# Editing a minibinder against a putative pre-16S rRNA nuclease

The target is a putative pre-16S rRNA nuclease from a Fusobacteriota bacterium.

Target sequence: MSRVLGLDIGDVRIGVSMSDKLGIIASPLEVINRKKINSKDRIADIVKENDVEKIIYGLPISLDGSEKIQAKKVKKYIKELKKIINIEYEAVDERYSTVSADNMLNTFTKKDAMEKRKIVDKVAATIILQTYLDMNNKRRLQ

Starting binder: MSLAEILFRLRQRRYAEMFDRARKAYDALDGDADEDVVEALQDQMATAIVLAVANEKRYERLINQ

Co-folded model of the target and the binder:
Amino acid sequence: MSRVLGLDIGDVRIGVSMSDKLGIIASPLEVINRKKINSKDRIADIVKENDVEKIIYGLPISLDGSEKIQAKKVKKYIKELKKIINIEYEAVDERYSTVSADNMLNTFTKKDAMEKRKIVDKVAATIILQTYLDMNNKRRLQ
Amino acid sequence: MSLAEILFRLRQRRYAEMFDRARKAYDALDGDADEDVVEALQDQMATAIVLAVANEKRYERLINQ
């Protein structure tokens, strides 16, 4: 099984995660700064270098209007990405955070805010992919 | 307490310990630390959190069937 890539697409940064070759475990790969480099070209390089077969991306869903706007931005970004990377894409609903993540992330203080943000971005991208892998593997084993 | 709950708690403790070790190593770095070392420790902290979240989600699905 080839690798699967997970994306958490934000306005400034994109979190990137990647599966093992067995499609069981997601790991953080990098955080792309969209203001410093062409993110679509960087993702294309990652896909080629790692023989990625599928891109999983998070769609933020909320009852307030701000998350609806962010979902439209994500959909637009994915539409543009499909023009240069012709592989399978699938959206994952990212409405859920857990008590476990909050407990660990809340150990950061205000002076650690930059470090917390970097870790949050890596976690978000990796949770998106891990959620997909867990659900996909359960379906295949049934 | 069920066996499933015991195993869940043991895994959560293990992942919390993994996070704490990476956090301590990260906090001990000086200001000119190698960027690759900084990134690796951030990745280890992120991985511990992801493992804890995944364990919680799997446990919740098990007990809510």

Nothing here is measured in a lab: every structure and outcome is a computer prediction.

## 1. R23K/K57Q/R58Y

Q: Binder Arg23 contacts the target's Thr107, Phe108 and Asp112, Lys57 rests on its Tyr96, and Arg58 pairs with its Asp134. How does R23K/K57Q/R58Y affect affinity?

A: Predicted affinity falls sharply, so the starting design remains the parent. No reliable pose emerges, perhaps because salt bridges on both binder helices are disturbed together.

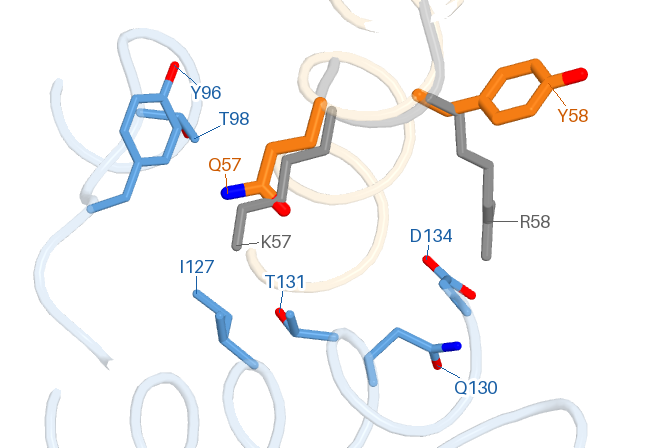
K57Q/R58Y overlaid on the parent's pose near Tyr96 and Asp134, with old side chains gray, new ones orange and target residues blue. Throughout, dashed lines are the polar contacts of just the one model drawn; only those that persist from model to model count as bonds in the text.

## 2. Y15I/K57Y

Q: Binder Tyr15 grazes target Met104, while Lys57 lies against target Tyr96. Is Y15I/K57Y good or bad for binding?

A: Bad, the prediction says, and the parent stays. Ile15 still grazes Met104, and Tyr57 keeps its packing and adds a hydrogen bond to Tyr96's backbone. These contacts don't explain the loss.

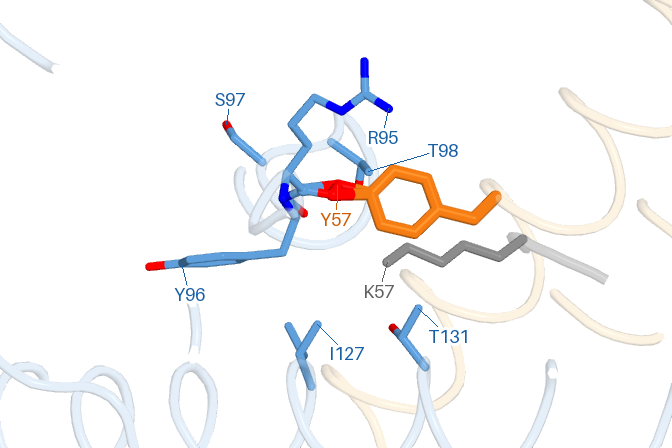
K57Y beside target Tyr96 and Thr131.

## 3. Y26F/Q42H/A46V

Q: Binder Tyr26 and Gln42 hydrogen-bond to target Glu115, and Ala46 sits lightly among target Pro28, Ile119, Lys122 and Val123. Does Y26F/Q42H/A46V weaken or strengthen the association?

A: It greatly weakens the modelled association, leaving no trustworthy pose, and is dropped. Valine may crowd that small space, though the edits can't be separated.

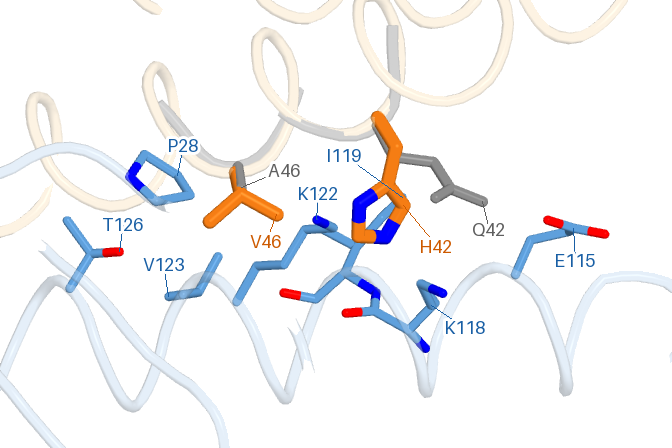
Q42H/A46V overlaid on the parent's pose near target Pro28, Glu115 and Lys122.

## 4. Y26F/A54T/K57R

Q: Binder Tyr26 bonds to target Glu115, Ala54 skims target Gln130 and Asp134, and Lys57 leans on target Tyr96. Does Y26F/A54T/K57R raise binding?

A: It is predicted to, and this mutant becomes the parent. Phe26 packs against Glu115 without a hydroxyl, and Thr54 meets Gln130. Arg57 keeps Tyr96 and hydrogen-bonds to target Thr131, plausibly helped by its broad guanidinium tip.

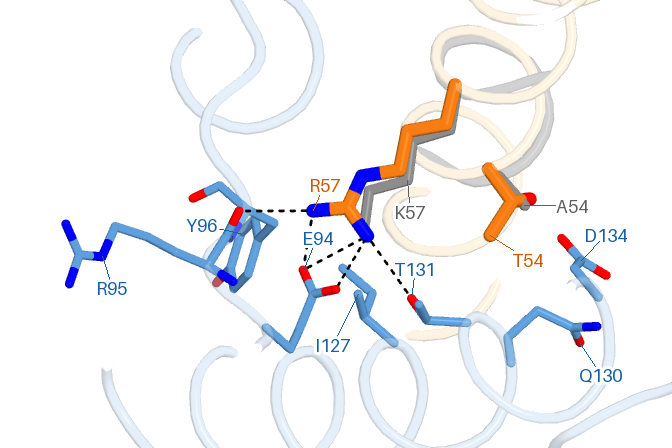
A54T/K57R near target Tyr96, Gln130 and Thr131.

## 5. F19H/A48D/E56D

Q: Binder Phe19 nestles against target Met104 and Phe108, Ala48 brushes Met104, and Glu56 meets target Thr98. Would F19H/A48D/E56D bind more weakly or strongly than the parent?

A: Much more weakly, by prediction, with no dependable pose, so it is discarded. Placing polar histidine and charged aspartate beside a hydrophobic patch is probably costly.

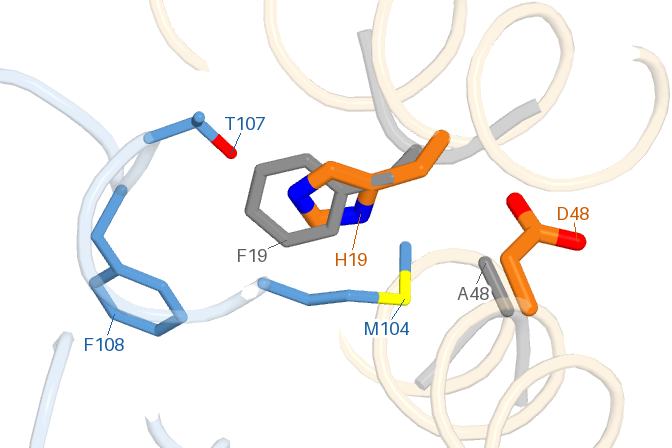
F19H/A48D near target Met104 and Phe108.

## 6. Q12N/F26L

Q: In the binder's first helix, Gln12 hydrogen-bonds to target Ser100 and Phe26 lies on target Glu115. What does Q12N/F26L do to affinity?

A: Computed affinity drops steeply, and the parent stands. The binder shifts, Asn12 loses Ser100, and Leu26 finds no lasting partner. Both smaller side chains may lack the necessary reach.

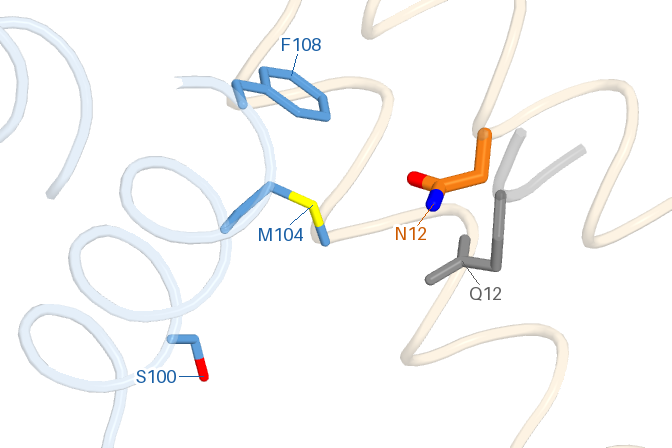
Q12N near target Ser100, Met104 and Phe108.

## 7. R61E

Q: Binder Arg61, late in the second helix, only brushes target Asp134. Is R61E good or bad for binding?

A: Good, in the model, and it is carried forward. Glu61 forms a salt bridge with target Lys138. Reversing the charge likely turns a repulsive neighbour into a partner.

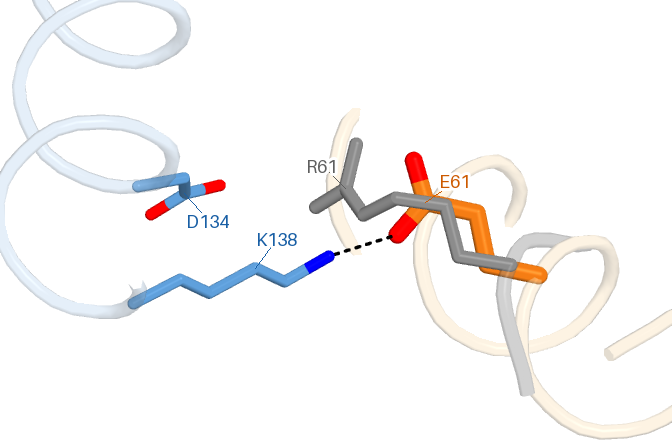
R61E near target Asp134 and Lys138.

## 8. I49F

Q: Binder Ile49 sits among the target's Ala101, Met104, Leu105 and Val123. Does I49F weaken or strengthen the association?

A: The predicted association is far weaker, so isoleucine stays. The binder adopts a different pose, with Phe49 against target Phe108. The original pocket seems too tight for a ring.

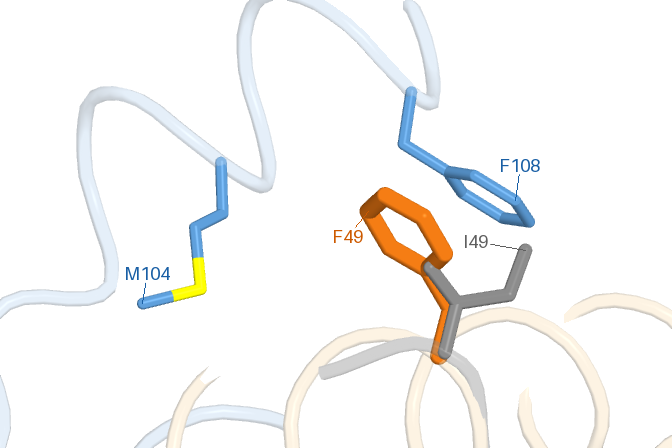
I49F near target Met104 and Phe108, with the old binder overlaid on the new pose.

## 9. F19Y/E39Q

Q: Binder Phe19 covers target Met104 and Phe108, and Glu39 forms a salt bridge with target Lys122. Does F19Y/E39Q raise binding?

A: No, it lowers predicted binding greatly and is set aside. The pose slides, taking Tyr19 from Met104 to target Leu105 and Thr109, while Gln39 hardly reaches Lys122. The added hydroxyl may be awkward in this greasy patch.

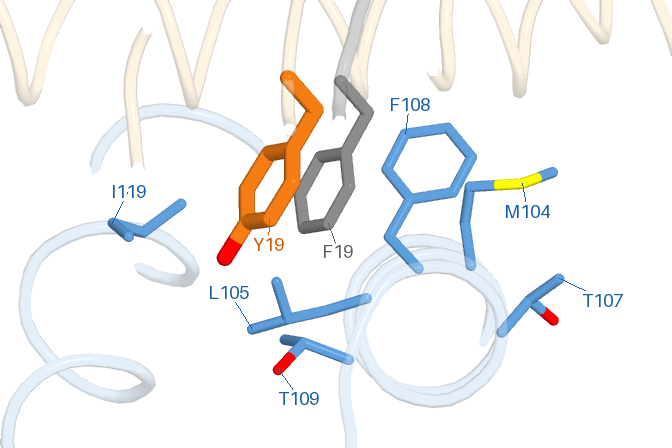
F19Y near target Met104, Leu105, Phe108 and Thr109.

## 10. F19Y/E39W

Q: Starting again from binder Phe19 on the target's hydrophobic patch and Glu39 on its Lys122, would F19Y/E39W bind more weakly or strongly?

A: Far more weakly, the model suggests, so the parent holds. Trp39 makes only glancing contacts, Tyr19 again leaves target Met104, and the shifted binder loses hydrogen bonds to target Ser100 and Thr107. Tyrosine is a suspect, but both mutants also sacrifice the salt bridge.

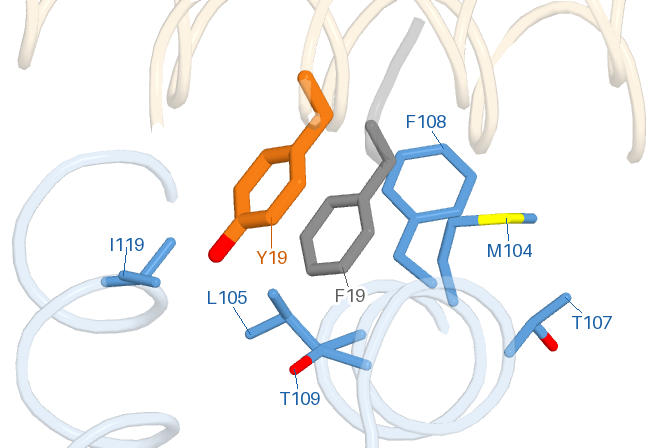
F19Y near target Leu105, Phe108 and Ile119.

## 11. R57I/R58I

Q: Binder Arg57 engages target Tyr96 and Thr131, and Arg58 pairs with target Asp134. How does R57I/R58I affect affinity?

A: Expected affinity falls a long way, and both arginines stay. The pose moves, and the isoleucines scarcely reach those partners. Short, nonpolar side chains apparently suit this polar edge poorly.

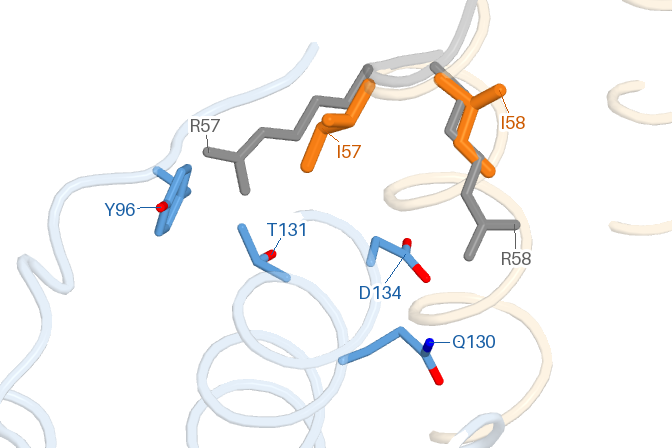
R57I/R58I near target Tyr96, Thr131 and Asp134.

## 12. E39D

Q: Binder Glu39 is paired with target Lys122. Is E39D good or bad for binding?

A: Neither: predicted binding is about level, and the parent is kept. The shorter Asp39 only grazes Lys122. This salt bridge therefore looks dispensable, which adds to the suspicion on Tyr19, although aspartate does preserve the negative charge.

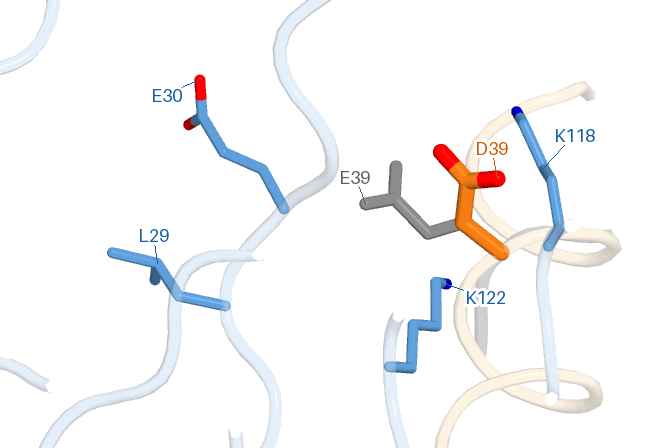
E39D near target Lys118 and Lys122.

## 13. F19K/E61V

Q: Binder Phe19 rests on target Met104 and Phe108, and Glu61 pairs with target Lys138. Does F19K/E61V weaken or strengthen the association?

A: It weakens it severely in the prediction and is dropped. Lys19 merely skims Met104, and Val61 has no stable contact. Losing both aromatic packing and a charge pair probably accounts for this.

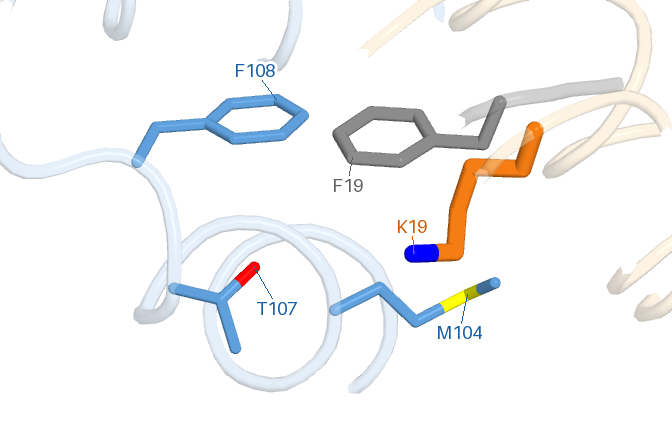
F19K near target Met104 and Phe108.

## 14. I49V/R57Q

Q: Binder Ile49 fills the pocket of target Ala101, Met104, Leu105 and Val123, while Arg57 touches target Tyr96 and Thr131. Does I49V/R57Q raise binding?

A: No, modelled binding is much lower, and the parent remains. In a shifted pose, Val49 loses Ala101 and Leu105, and Gln57 keeps only Thr131. Valine may underfill the pocket, but its effect isn't isolated.

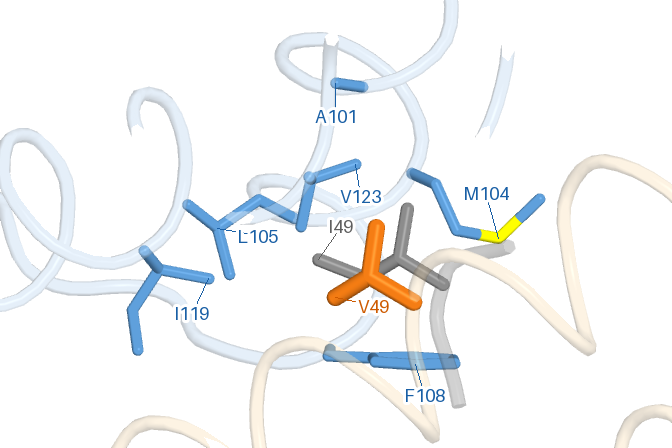
I49V among target Ala101, Met104, Leu105 and Val123.

## 15. R23K/D43N

Q: Binder Arg23 contacts target Thr107, Phe108 and Asp112, and Asp43 forms a salt bridge with target Lys122. Would R23K/D43N bind more weakly or strongly?

A: More strongly, by prediction, making it the new parent. Lys23 only brushes target Thr109. Asn43, however, packs on target Pro28 and hydrogen-bonds to Lys122 and the backbone of target Leu29. An amide can donate hydrogen bonds as well as accept them, which may outweigh the lost salt bridges.

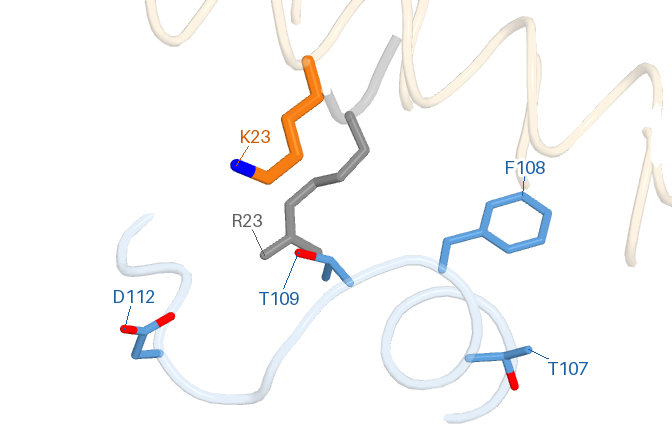
R23K near target Thr107, Phe108, Thr109 and Asp112.

## 16. V50T

Q: Binder Val50 lies against target Val123 and Thr126. What does V50T do to affinity?

A: Computed affinity hardly changes, so the parent stays. Thr50 packs on target Thr126 and Ile127, while binder Asn43 loses its backbone hydrogen bond. Threonine's valine-like shape probably makes it tolerable.

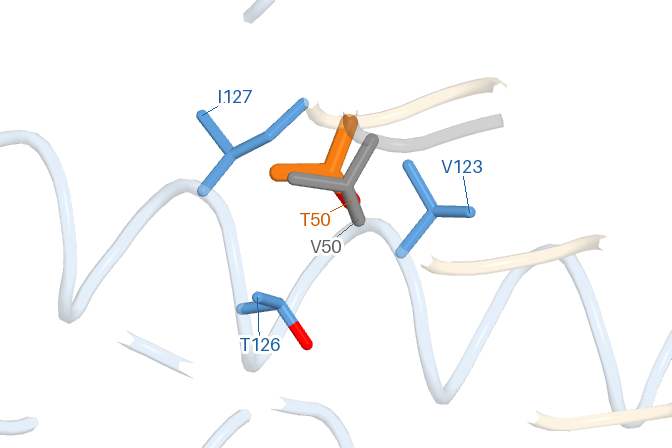
V50T near target Val123, Thr126 and Ile127.

## 17. F19V/K23H/N43I

Q: Binder Phe19 now meets target Leu105, Phe108 and Thr109, Lys23 grazes Thr109, and Asn43 bonds to target Leu29 and Lys122. Is F19V/K23H/N43I good or bad for binding?

A: Very bad, in the model, with no credible pose, and it is discarded. Valine removes the aromatic ring and isoleucine cannot make the amide's hydrogen bonds, so two anchors may fail together.

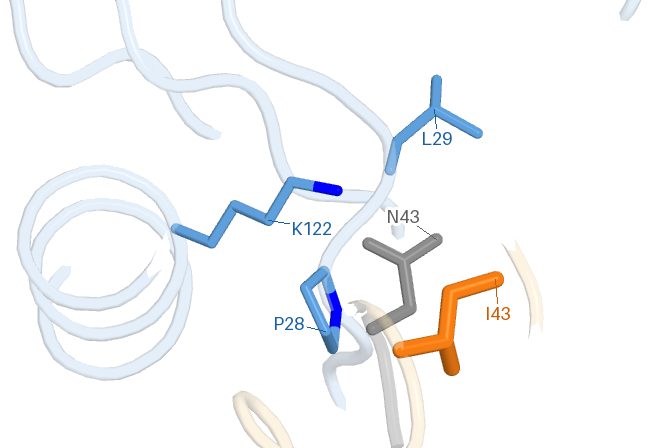
N43I overlaid on the parent's pose near target Pro28, Leu29 and Lys122.

## 18. Q42L/V50F

Q: Binder Gln42 now only skims target Glu115, Lys118, Ile119 and Lys122, while Val50 contacts target Val123 and Thr126. Does Q42L/V50F weaken or strengthen the association?

A: It strengthens the predicted association and becomes the parent. Leu42 packs against Glu115, Lys118 and Ile119, and Phe50 spreads across target Thr126, Ile127 and Gln130. Both probably bury more nonpolar surface, since even polar residues offer carbon stems to pack against.

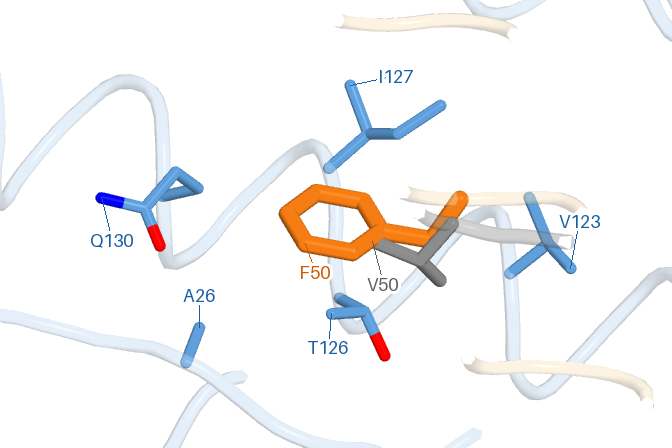
V50F near target Thr126, Ile127 and Gln130.

## 19. K23G/N43D

Q: Binder Lys23 now packs on target Thr107 and Phe108 and bonds to Thr107's backbone, while Asn43 engages target Pro28, Leu29 and Lys122. Does K23G/N43D raise binding?

A: No, predicted binding falls heavily, and the parent stays. Gly23 makes no steady contact, and Asp43 regains the Lys122 salt bridge but loses Pro28 and Leu29. Glycine may also loosen the first helix.

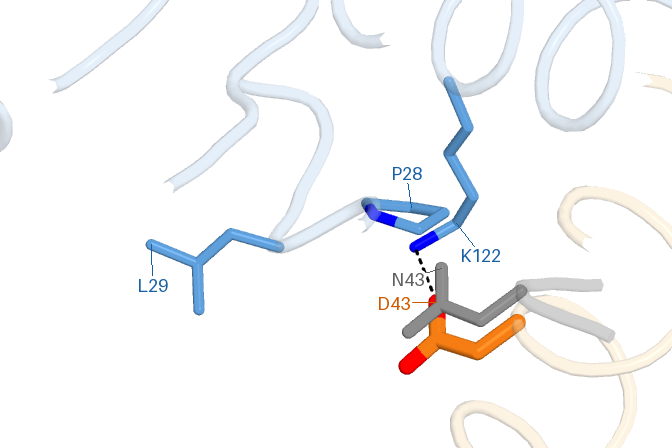
N43D near target Pro28, Leu29 and Lys122.

## What this target wants

The best design is mutant 18, which carries R23K/Y26F/Q42L/D43N/V50F/A54T/K57R/R61E. It has a confidently modelled interface and is predicted to bind far better than the start.

Final binder: MSLAEILFRLRQRRYAEMFDRAKKAFDALDGDADEDVVEALLNQMATAIFLAVTNERRYEELINQ

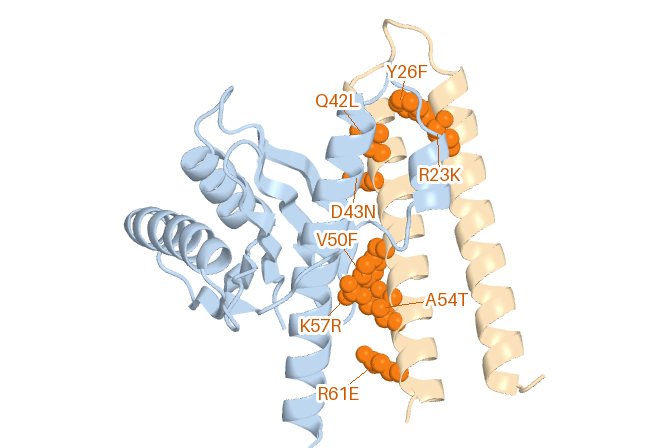
The final complex, with the target pale blue, the binder pale orange and changed side chains as orange spheres.

The predictions favor a closely fitted hydrophobic centre. Binder Ile49 suits the pocket around target Leu105 and Val123, and Phe19 covers target Met104 and Phe108. Every mutant replacing either does much worse, though only I49F is tested alone. Around them, the favored design has Phe26 on target Phe108 and Glu115, Leu42 on target Ile119, a small Ala46 by target Pro28, and Phe50 across target Thr126 and Ile127.

At the edges, the predictions favor well-placed polar groups: binder Asn43 for the target's Leu29 backbone, a long basic residue at 23 near target Thr107, and arginines at 57 and 58, which end up paired with target Glu94 and Asp134. Glutamate at 61 helps on its own, although its bridge to target Lys138 is absent from the final model. Binder positions 39 and 50 tolerate conservative swaps.

The changes to avoid, on these predictions, are a ring at binder position 49, polar or smaller residues at 19, and short nonpolar side chains in place of the two arginines.